Reshaping a minibinder against Darcynin 1

An arginine on a helix of Darcynin 1 is the most distinctive residue of this site: it packs against binder side chains and also hydrogen bonds to a binder loop. The binder is a helical miniprotein of 74 residues. All structures and binding outcomes here are computer predictions, not measurements.

Target sequence: MNYTIILLVKATPQWLTLPRPERDLFVQTEVRAVLDKFADQCSIRLFDCDFTHAHVSDFMIIETTNLEQYSYLIGYLRESKTLAVPYFEIKDIIVGVPNNFRGPMNIDDIRQAG

Starting binder: SKISKENEALAKVALEAYLMRKGVKFKNGLDLEELVEKFYKAKGEEDDAEEAYKELINISDMEDLLSFLAEIIR

Predicted complex (target, then binder):
């Protein structure tokens, strides 16, 4: 089963007061290193949403069939400067299963039962 | 216990997400019983943790697991 996790975060003053070159370097090294460690087991996409949301600046969408690998990924993030300083504060975590987790929905079965 | 390895992992992830959303600190690698205890402590319902854990590990169906988790997390 392919699970989806959405991690909603807000950049902290500690992050925002860093000079832009230091922020770019941190993303290119420390953040990328954690994400690359899990890239073969977890599909990871990062989004900037600060322009539309007052309380969430960024979110990460993680897709995986291996929840143990997700647990290791989030554990590394929680111990890293990203979440431990923190440079980003967790606002919410949404964990989803596909709506069809019991298999393909059959419209005819629904009509006959109904 | 009747809970599958996949359903146990899903339960752990759901409880960890609750703790992280509430800003509760916890170490990596906690087992399911430890996570249930921290979850109920965070809710202020610590006395309910043992019975909830025993019920949780006997859930064999994912739909029943999701319903149980929805009930305790709300």
């Amino acid at each position: 089963m392919n699970y989806t996790i959405i991690l909603l975060v807000k950049a902290t003053p500690q992050w925002l007061t860093l000079p832009r070159p230091e922020r770019d370097l941190f993303v290119q090294t420390e953040v990328r290193a954690v994400l690359d460690k899990f890239a073969d087991q977890c599909s990871i996409r990062l989004f900037d949403c600060d322009f539309t949301h007052a309380h969430v600046s960024d979110f990460m969408i993680i897709e995986t069939t291996n929840l143990e690998q997700y647990s290791y990924l989030i554990g590394y993030l929680r111990e890293s400067k990203t979440l431990a300083v923190p440079y980003f504060e967790i606002k919410d975590i949404i964990v989803g299963v596909p709506n069809n987790f019991r298999g393909p929905m059959n419209i005819d079965d629904i009509r006959q039962a109904g | 216990s009747k809970i599958s390895k996949e359903n146990e992992a899903l339960a752990k992830v759901a409880l960890e997400a609750y703790l992280m959303r509430k800003g509760v600190k916890f170490k990596n690698g906690l087992d399911l019983e430890e996570l249930v205890e921290k979850f109920y402590k965070a809710k202020g319902e610590e006395d309910d943790a043992e019975e909830a854990y025993k019920e949780l590990i006997n859930i064999s169906d994912m739909e029943d697991l999701l319903s149980f988790l929805a009930e305790i997390i709300r």

The binder's first helix lays L10, V13, A17 and M20 across a largely hydrophobic target surface that includes L67, Y70, I74, I93 and V95. The following loop meets that arginine, target R78, while the fourth helix reaches target M1, F101 and R102. Each mutant is made from and compared with the incumbent, the best design so far. Replacements are always in the binder.

The first mutant is L10F/E63R. L10 rests against target Y3 and L67, and E63 forms a salt bridge with target R102. The modelled interaction is essentially unchanged. F10 adds target V95 and V97, while R63 gives up the bridge and leans on target F101. Extra packing may offset the lost charge pair. The starting design remains the incumbent.

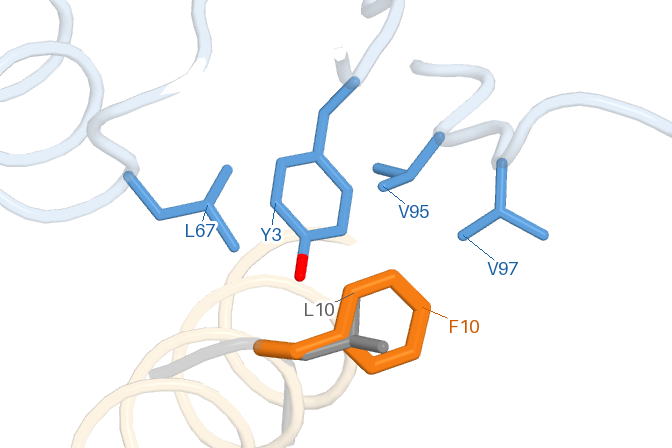
L10F beside target Y3, L67, V95 and V97, with the old side chain gray, the new one orange and target residues blue. These views use one predicted model apiece and draw its polar contacts as dashes; some don't hold up in repeat predictions, and the text doesn't count them.

E6R/L66F changes a glutamate that hydrogen bonds to target Y3 and a leucine that touches target F101. The calculation strongly disfavors it. F66 reaches both V97 and F101 of the target, but R6 only grazes Y3, so the missing hydrogen bond is a plausible cost.

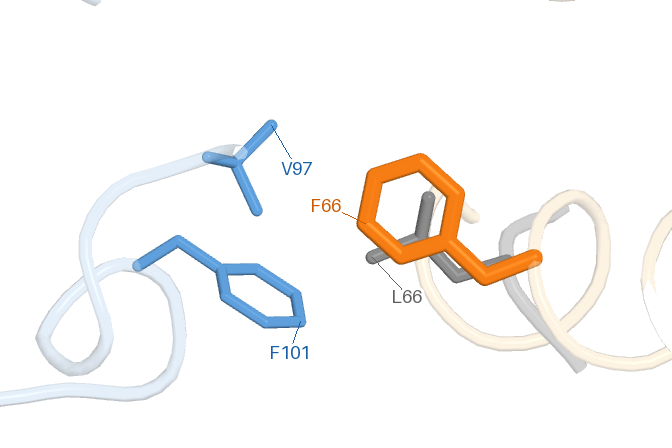
L66F with target V97 and F101.

L10V/F26W/L66F alters both leucines again, along with F26, which lies against target R78 and hydrogen bonds to it through the backbone. Expected affinity stays about level. V10 and W26 keep the old contacts, F66 adds target V97, and binder M62 leaves target M1. Since L66F is tolerated here, suspicion for the previous result falls on E6R.

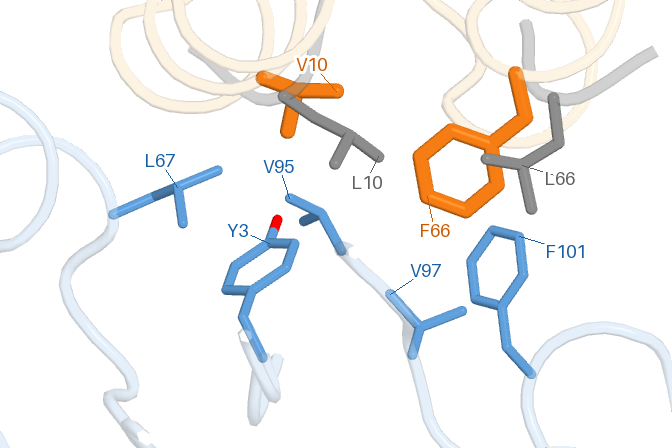
L10V and L66F among target Y3, L67, V95, V97 and F101.

Next comes N28D/M62P/E63G. N28 hydrogen bonds to target R78, E79 and the backbone of G75, M62 sits against target M1 and F101, and E63 pairs with R102. The modelled interaction gets far weaker, and the binder cannot be placed reliably. Aspartate may be repelled by E79, and proline followed by glycine could unsettle the fourth helix.

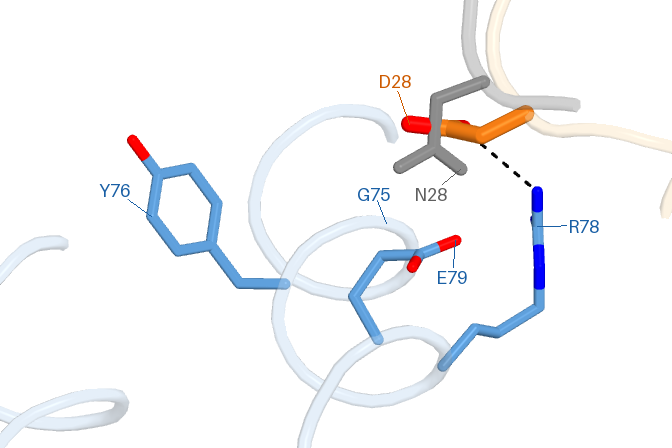
N28D near target G75, Y76, R78 and E79.

In A17V/E63L/L66A, the original residues touch target I93, R102 and F101, respectively. This mutant is expected to reduce affinity sharply. V17 still meets I93, but L63 and A66 have no lasting partner, while binder L10 loses target Y3 and binder M62 loses F101. A loosened fourth helix is one likely contributor.

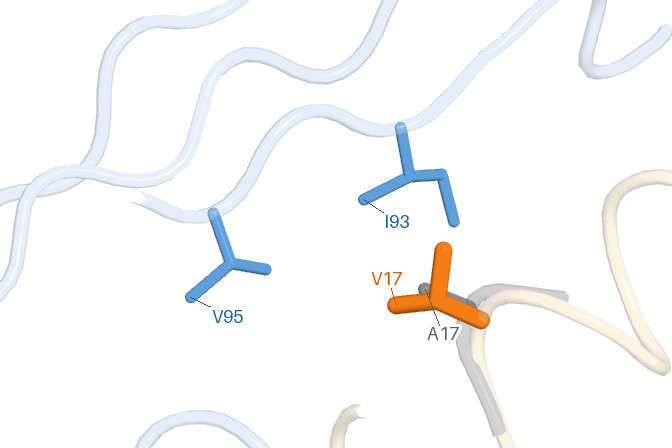
A17V with target I93 and V95.

E6L/F26H/E63K replaces partners of target Y3, R78 and R102. It is heavily disfavored by the calculation. H26 gains a hydrogen bond to R78, but L6 can only pack against Y3, and K63 has no stable contact. The polar losses seem to outweigh the gain in the loop.

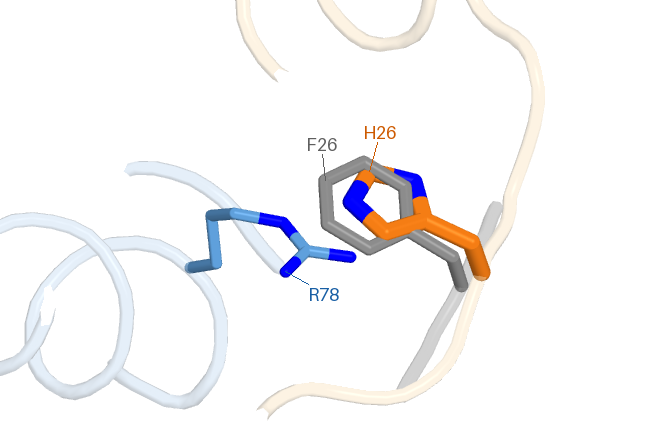
F26H beside target R78.

E6R/V13M/A17V stays within the first helix, where E6 meets target Y3, V13 nestles among target L67, Y70 and V95, and A17 faces target I93. Predicted affinity drops steeply, with no trustworthy binding arrangement. Larger side chains may push the helix off the surface, although E6R is already suspect.

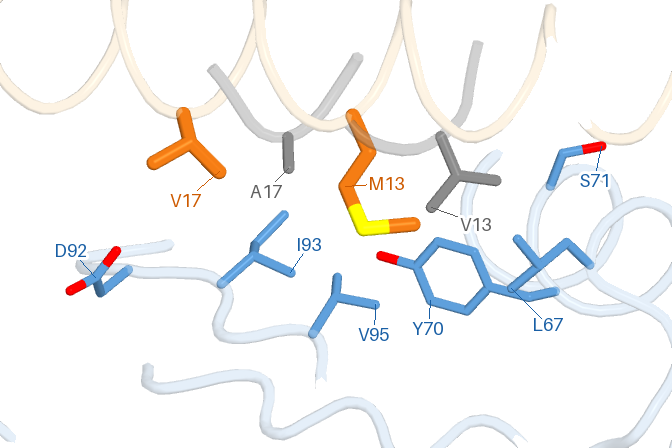
V13M and A17V with target L67, Y70, S71, D92, I93 and V95.

E6R/F26L/N28T changes the partner of target Y3 and both loop residues holding target R78. The modelled interaction becomes much weaker. All three new side chains merely brush the target, and binder R21 loses its hydrogen bond to the backbone of target I93. Threonine probably cannot reproduce the reach and bonding pattern of the asparagine amide.

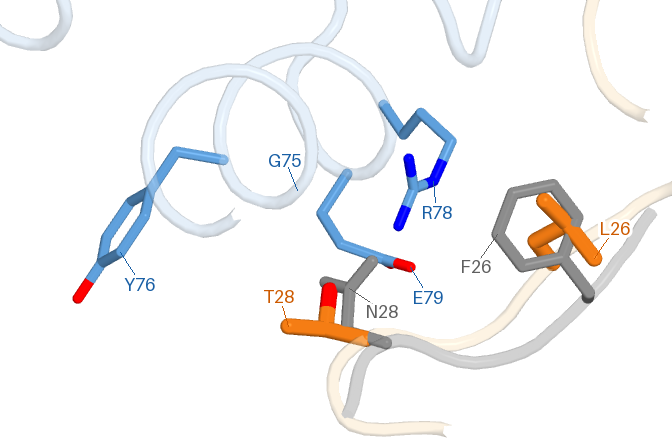
N28T and F26L near target G75, Y76, R78 and E79.

L10V/E16R/F26Y revisits the contacts with target Y3, L67 and R78 and adds E16, which just skims target S71. The calculation disfavors this combination. R16 hydrogen bonds to S71, and V10 and Y26 retain their partners, but binder M62 lets go of target M1 and F101. That loss may matter, though the contacts do not show why it happens.

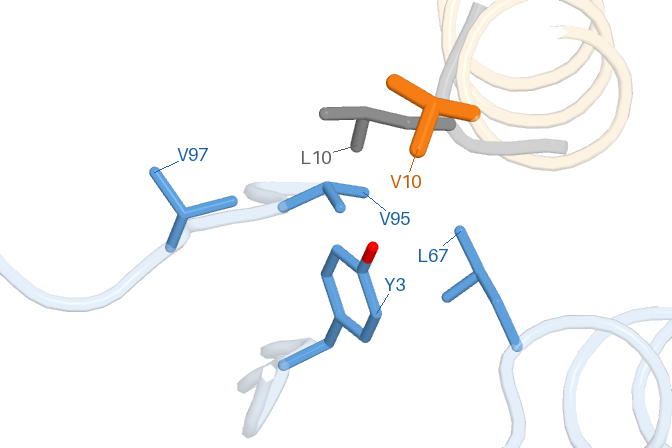
L10V with target Y3, L67, V95 and V97.

A17G/L66Y removes the methyl group facing target I93 and enlarges the residue against target F101. It is expected to reduce affinity. Y66 keeps F101, whereas G17 hardly reaches I93. Glycine plausibly costs both packing and helix stability, although the tyrosine may contribute too.

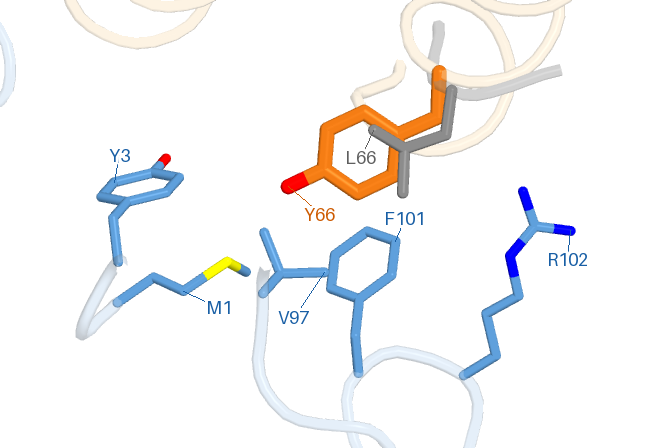
L66Y among target M1, Y3, V97, F101 and R102.

V13Y/R21N/E63W replaces the valine beside target Y70 and the residues forming salt bridges with target D92 and R102. The calculation comes out strongly against it and yields no dependable pose. Tyrosine may be too bulky for the valine's niche, but the other changes cloud that reading.

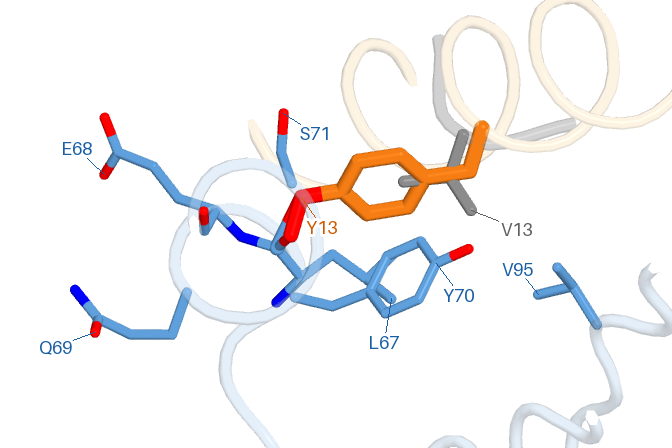
V13Y with target L67, E68, Q69, Y70, S71 and V95.

V13R/R21A/F26L alters the same valine and the partners of target D92 and R78. Modelled binding is again far weaker, with the binder's position uncertain. A long, charged side chain in the hydrophobic niche at position 13 is a reasonable suspect.

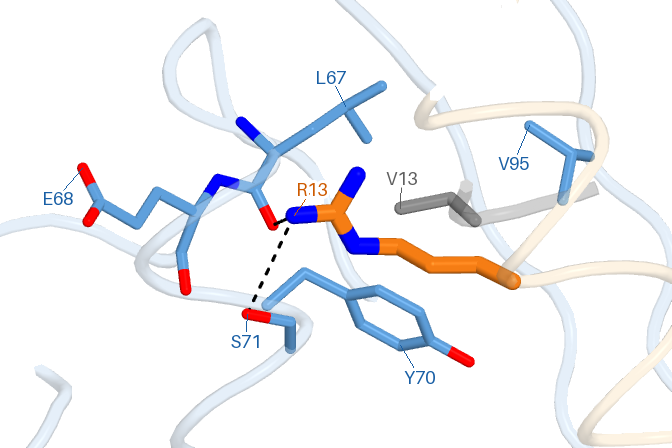
V13R with target L67, E68, Y70, S71 and V95.

With E6V/F26Y/N28D, the residues replaced all make hydrogen bonds, to target Y3 or around target R78. A large loss of affinity is predicted, and no convincing complex emerges. The valine side chain cannot hydrogen bond, and aspartate lacks the donor group of asparagine, so both anchors may suffer.

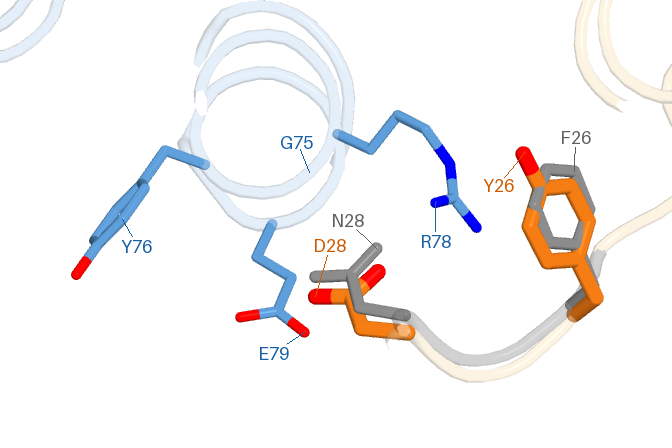
N28D and F26Y, laid onto the incumbent's pose, near target G75, Y76, R78 and E79.

A14V/R21L changes an alanine with no regular target contact and the arginine that bonds to target D92 and the I93 backbone. The calculation favors this mutant, which becomes the incumbent. L21 packs against D92 and I93, and V14 lightly touches target V95. Nonpolar coverage of this strand may be worth more than a salt bridge competing with water, though neither replacement is tested alone.

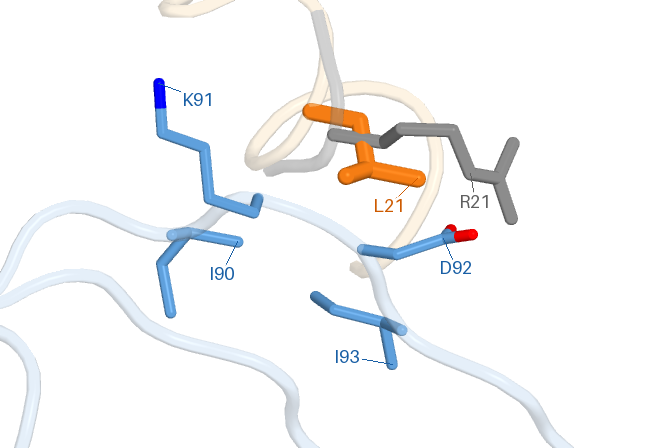
R21L along target I90, K91, D92 and I93.

On that background comes L21V/K27P/K54E. L21 covers target D92 and I93, K27 grazes target R78, and K54, in the third helix, has no persistent target partner. The modelled interaction gets stronger, and all three replacements carry forward. The contacts are much the same and do not explain the gain. Proline might stiffen the loop between binder F26 and N28, or the more negative overall charge might help.

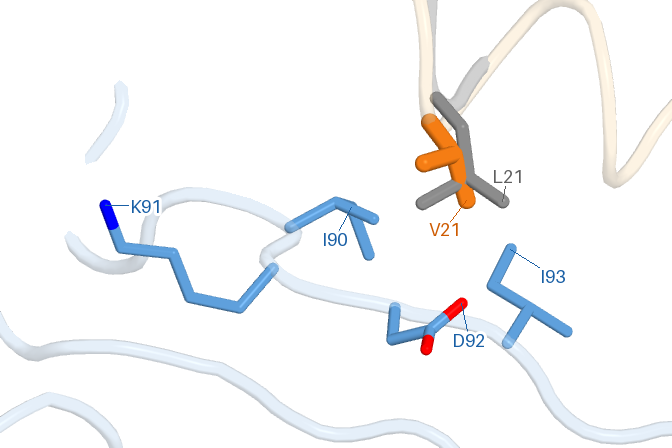
L21V along target I90, K91, D92 and I93.

A17S/E51R alters the alanine on target I93 and a third-helix residue without steady target contact. The calculation has no real preference, so the incumbent stays. S17 still touches I93, R51 finds no partner, and binder V14 loses target V95. Serine appears small enough to fit.

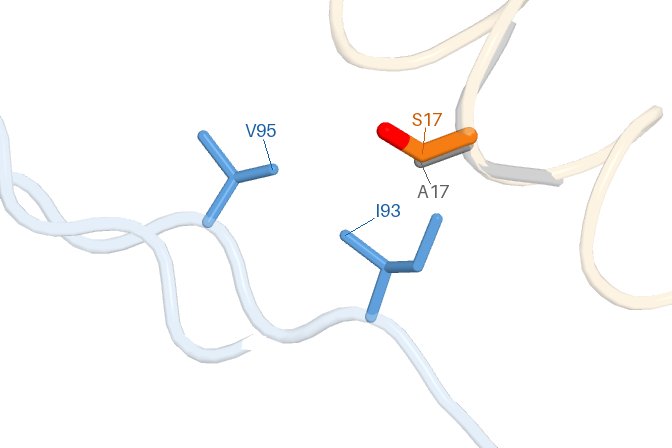
A17S with target I93 and V95.

A17S/K38L pairs the same replacement opposite target I93 with one at a second-helix lysine that does not engage the target. Expected affinity is about the same, and neither change is kept. S17 retains I93 and L38 remains uninvolved, again suggesting that serine is tolerated.

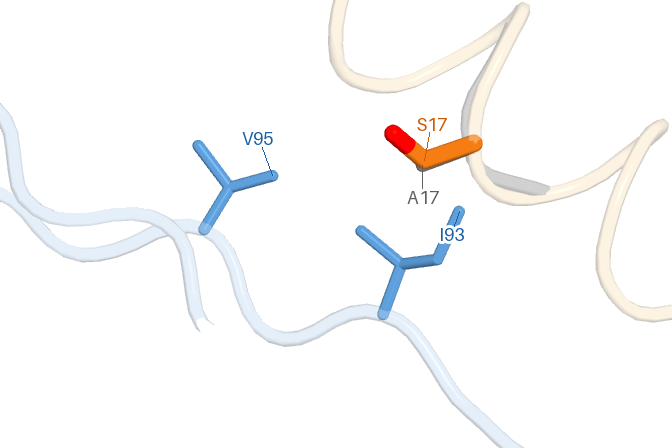
A17S in this mutant, beside target I93 and V95.

The best design overall is A14V/R21V/K27P/K54E relative to the start. It is predicted to bind better than the starting design, with a confidently modelled interface.

Final binder: SKISKENEALAKVVLEAYLMVKGVKFPNGLDLEELVEKFYKAKGEEDDAEEAYEELINISDMEDLLSFLAEIIR

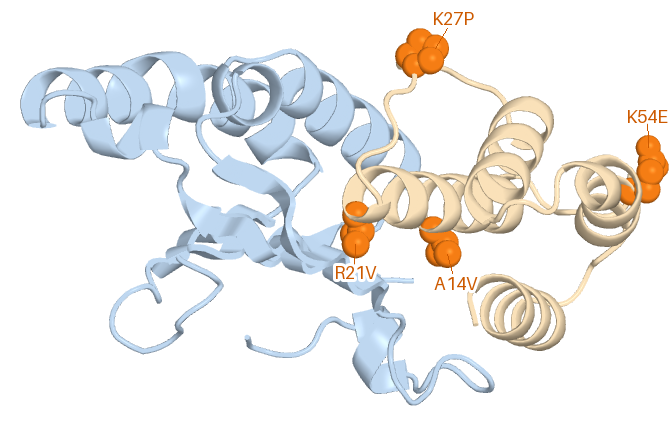
The final complex, with the target pale blue, the binder pale orange and side chains that differ from the start as orange spheres.

For this target, the predictions favor a helix with a compact nonpolar face. Binder A9, L10, V13 and V14 cover target L67, Y70 and V95, while A17, M20 and V21 surround target I93, with M20 also reaching I74, R78 and I90. Position 10 appears to accept several hydrophobic sizes, position 17 suits alanine or serine, and position 21 needs no salt bridge.

Around that face, the favored designs keep E6 bonded to target Y3, an aromatic residue at 26 against target R78, and N28 bonded to target G75, R78 and E79. In the fourth helix, they keep sizeable hydrophobic residues at 62 and 66 for target M1, V97 and F101, with E63 opposite R102, although that bridge is lost without net penalty in one mutant. The predictions argue against bulk or charge at 13, glycine at 17, replacing E6 or N28, and stripping the fourth helix of its contacts, with the caution that each of these lessons comes from combined replacements.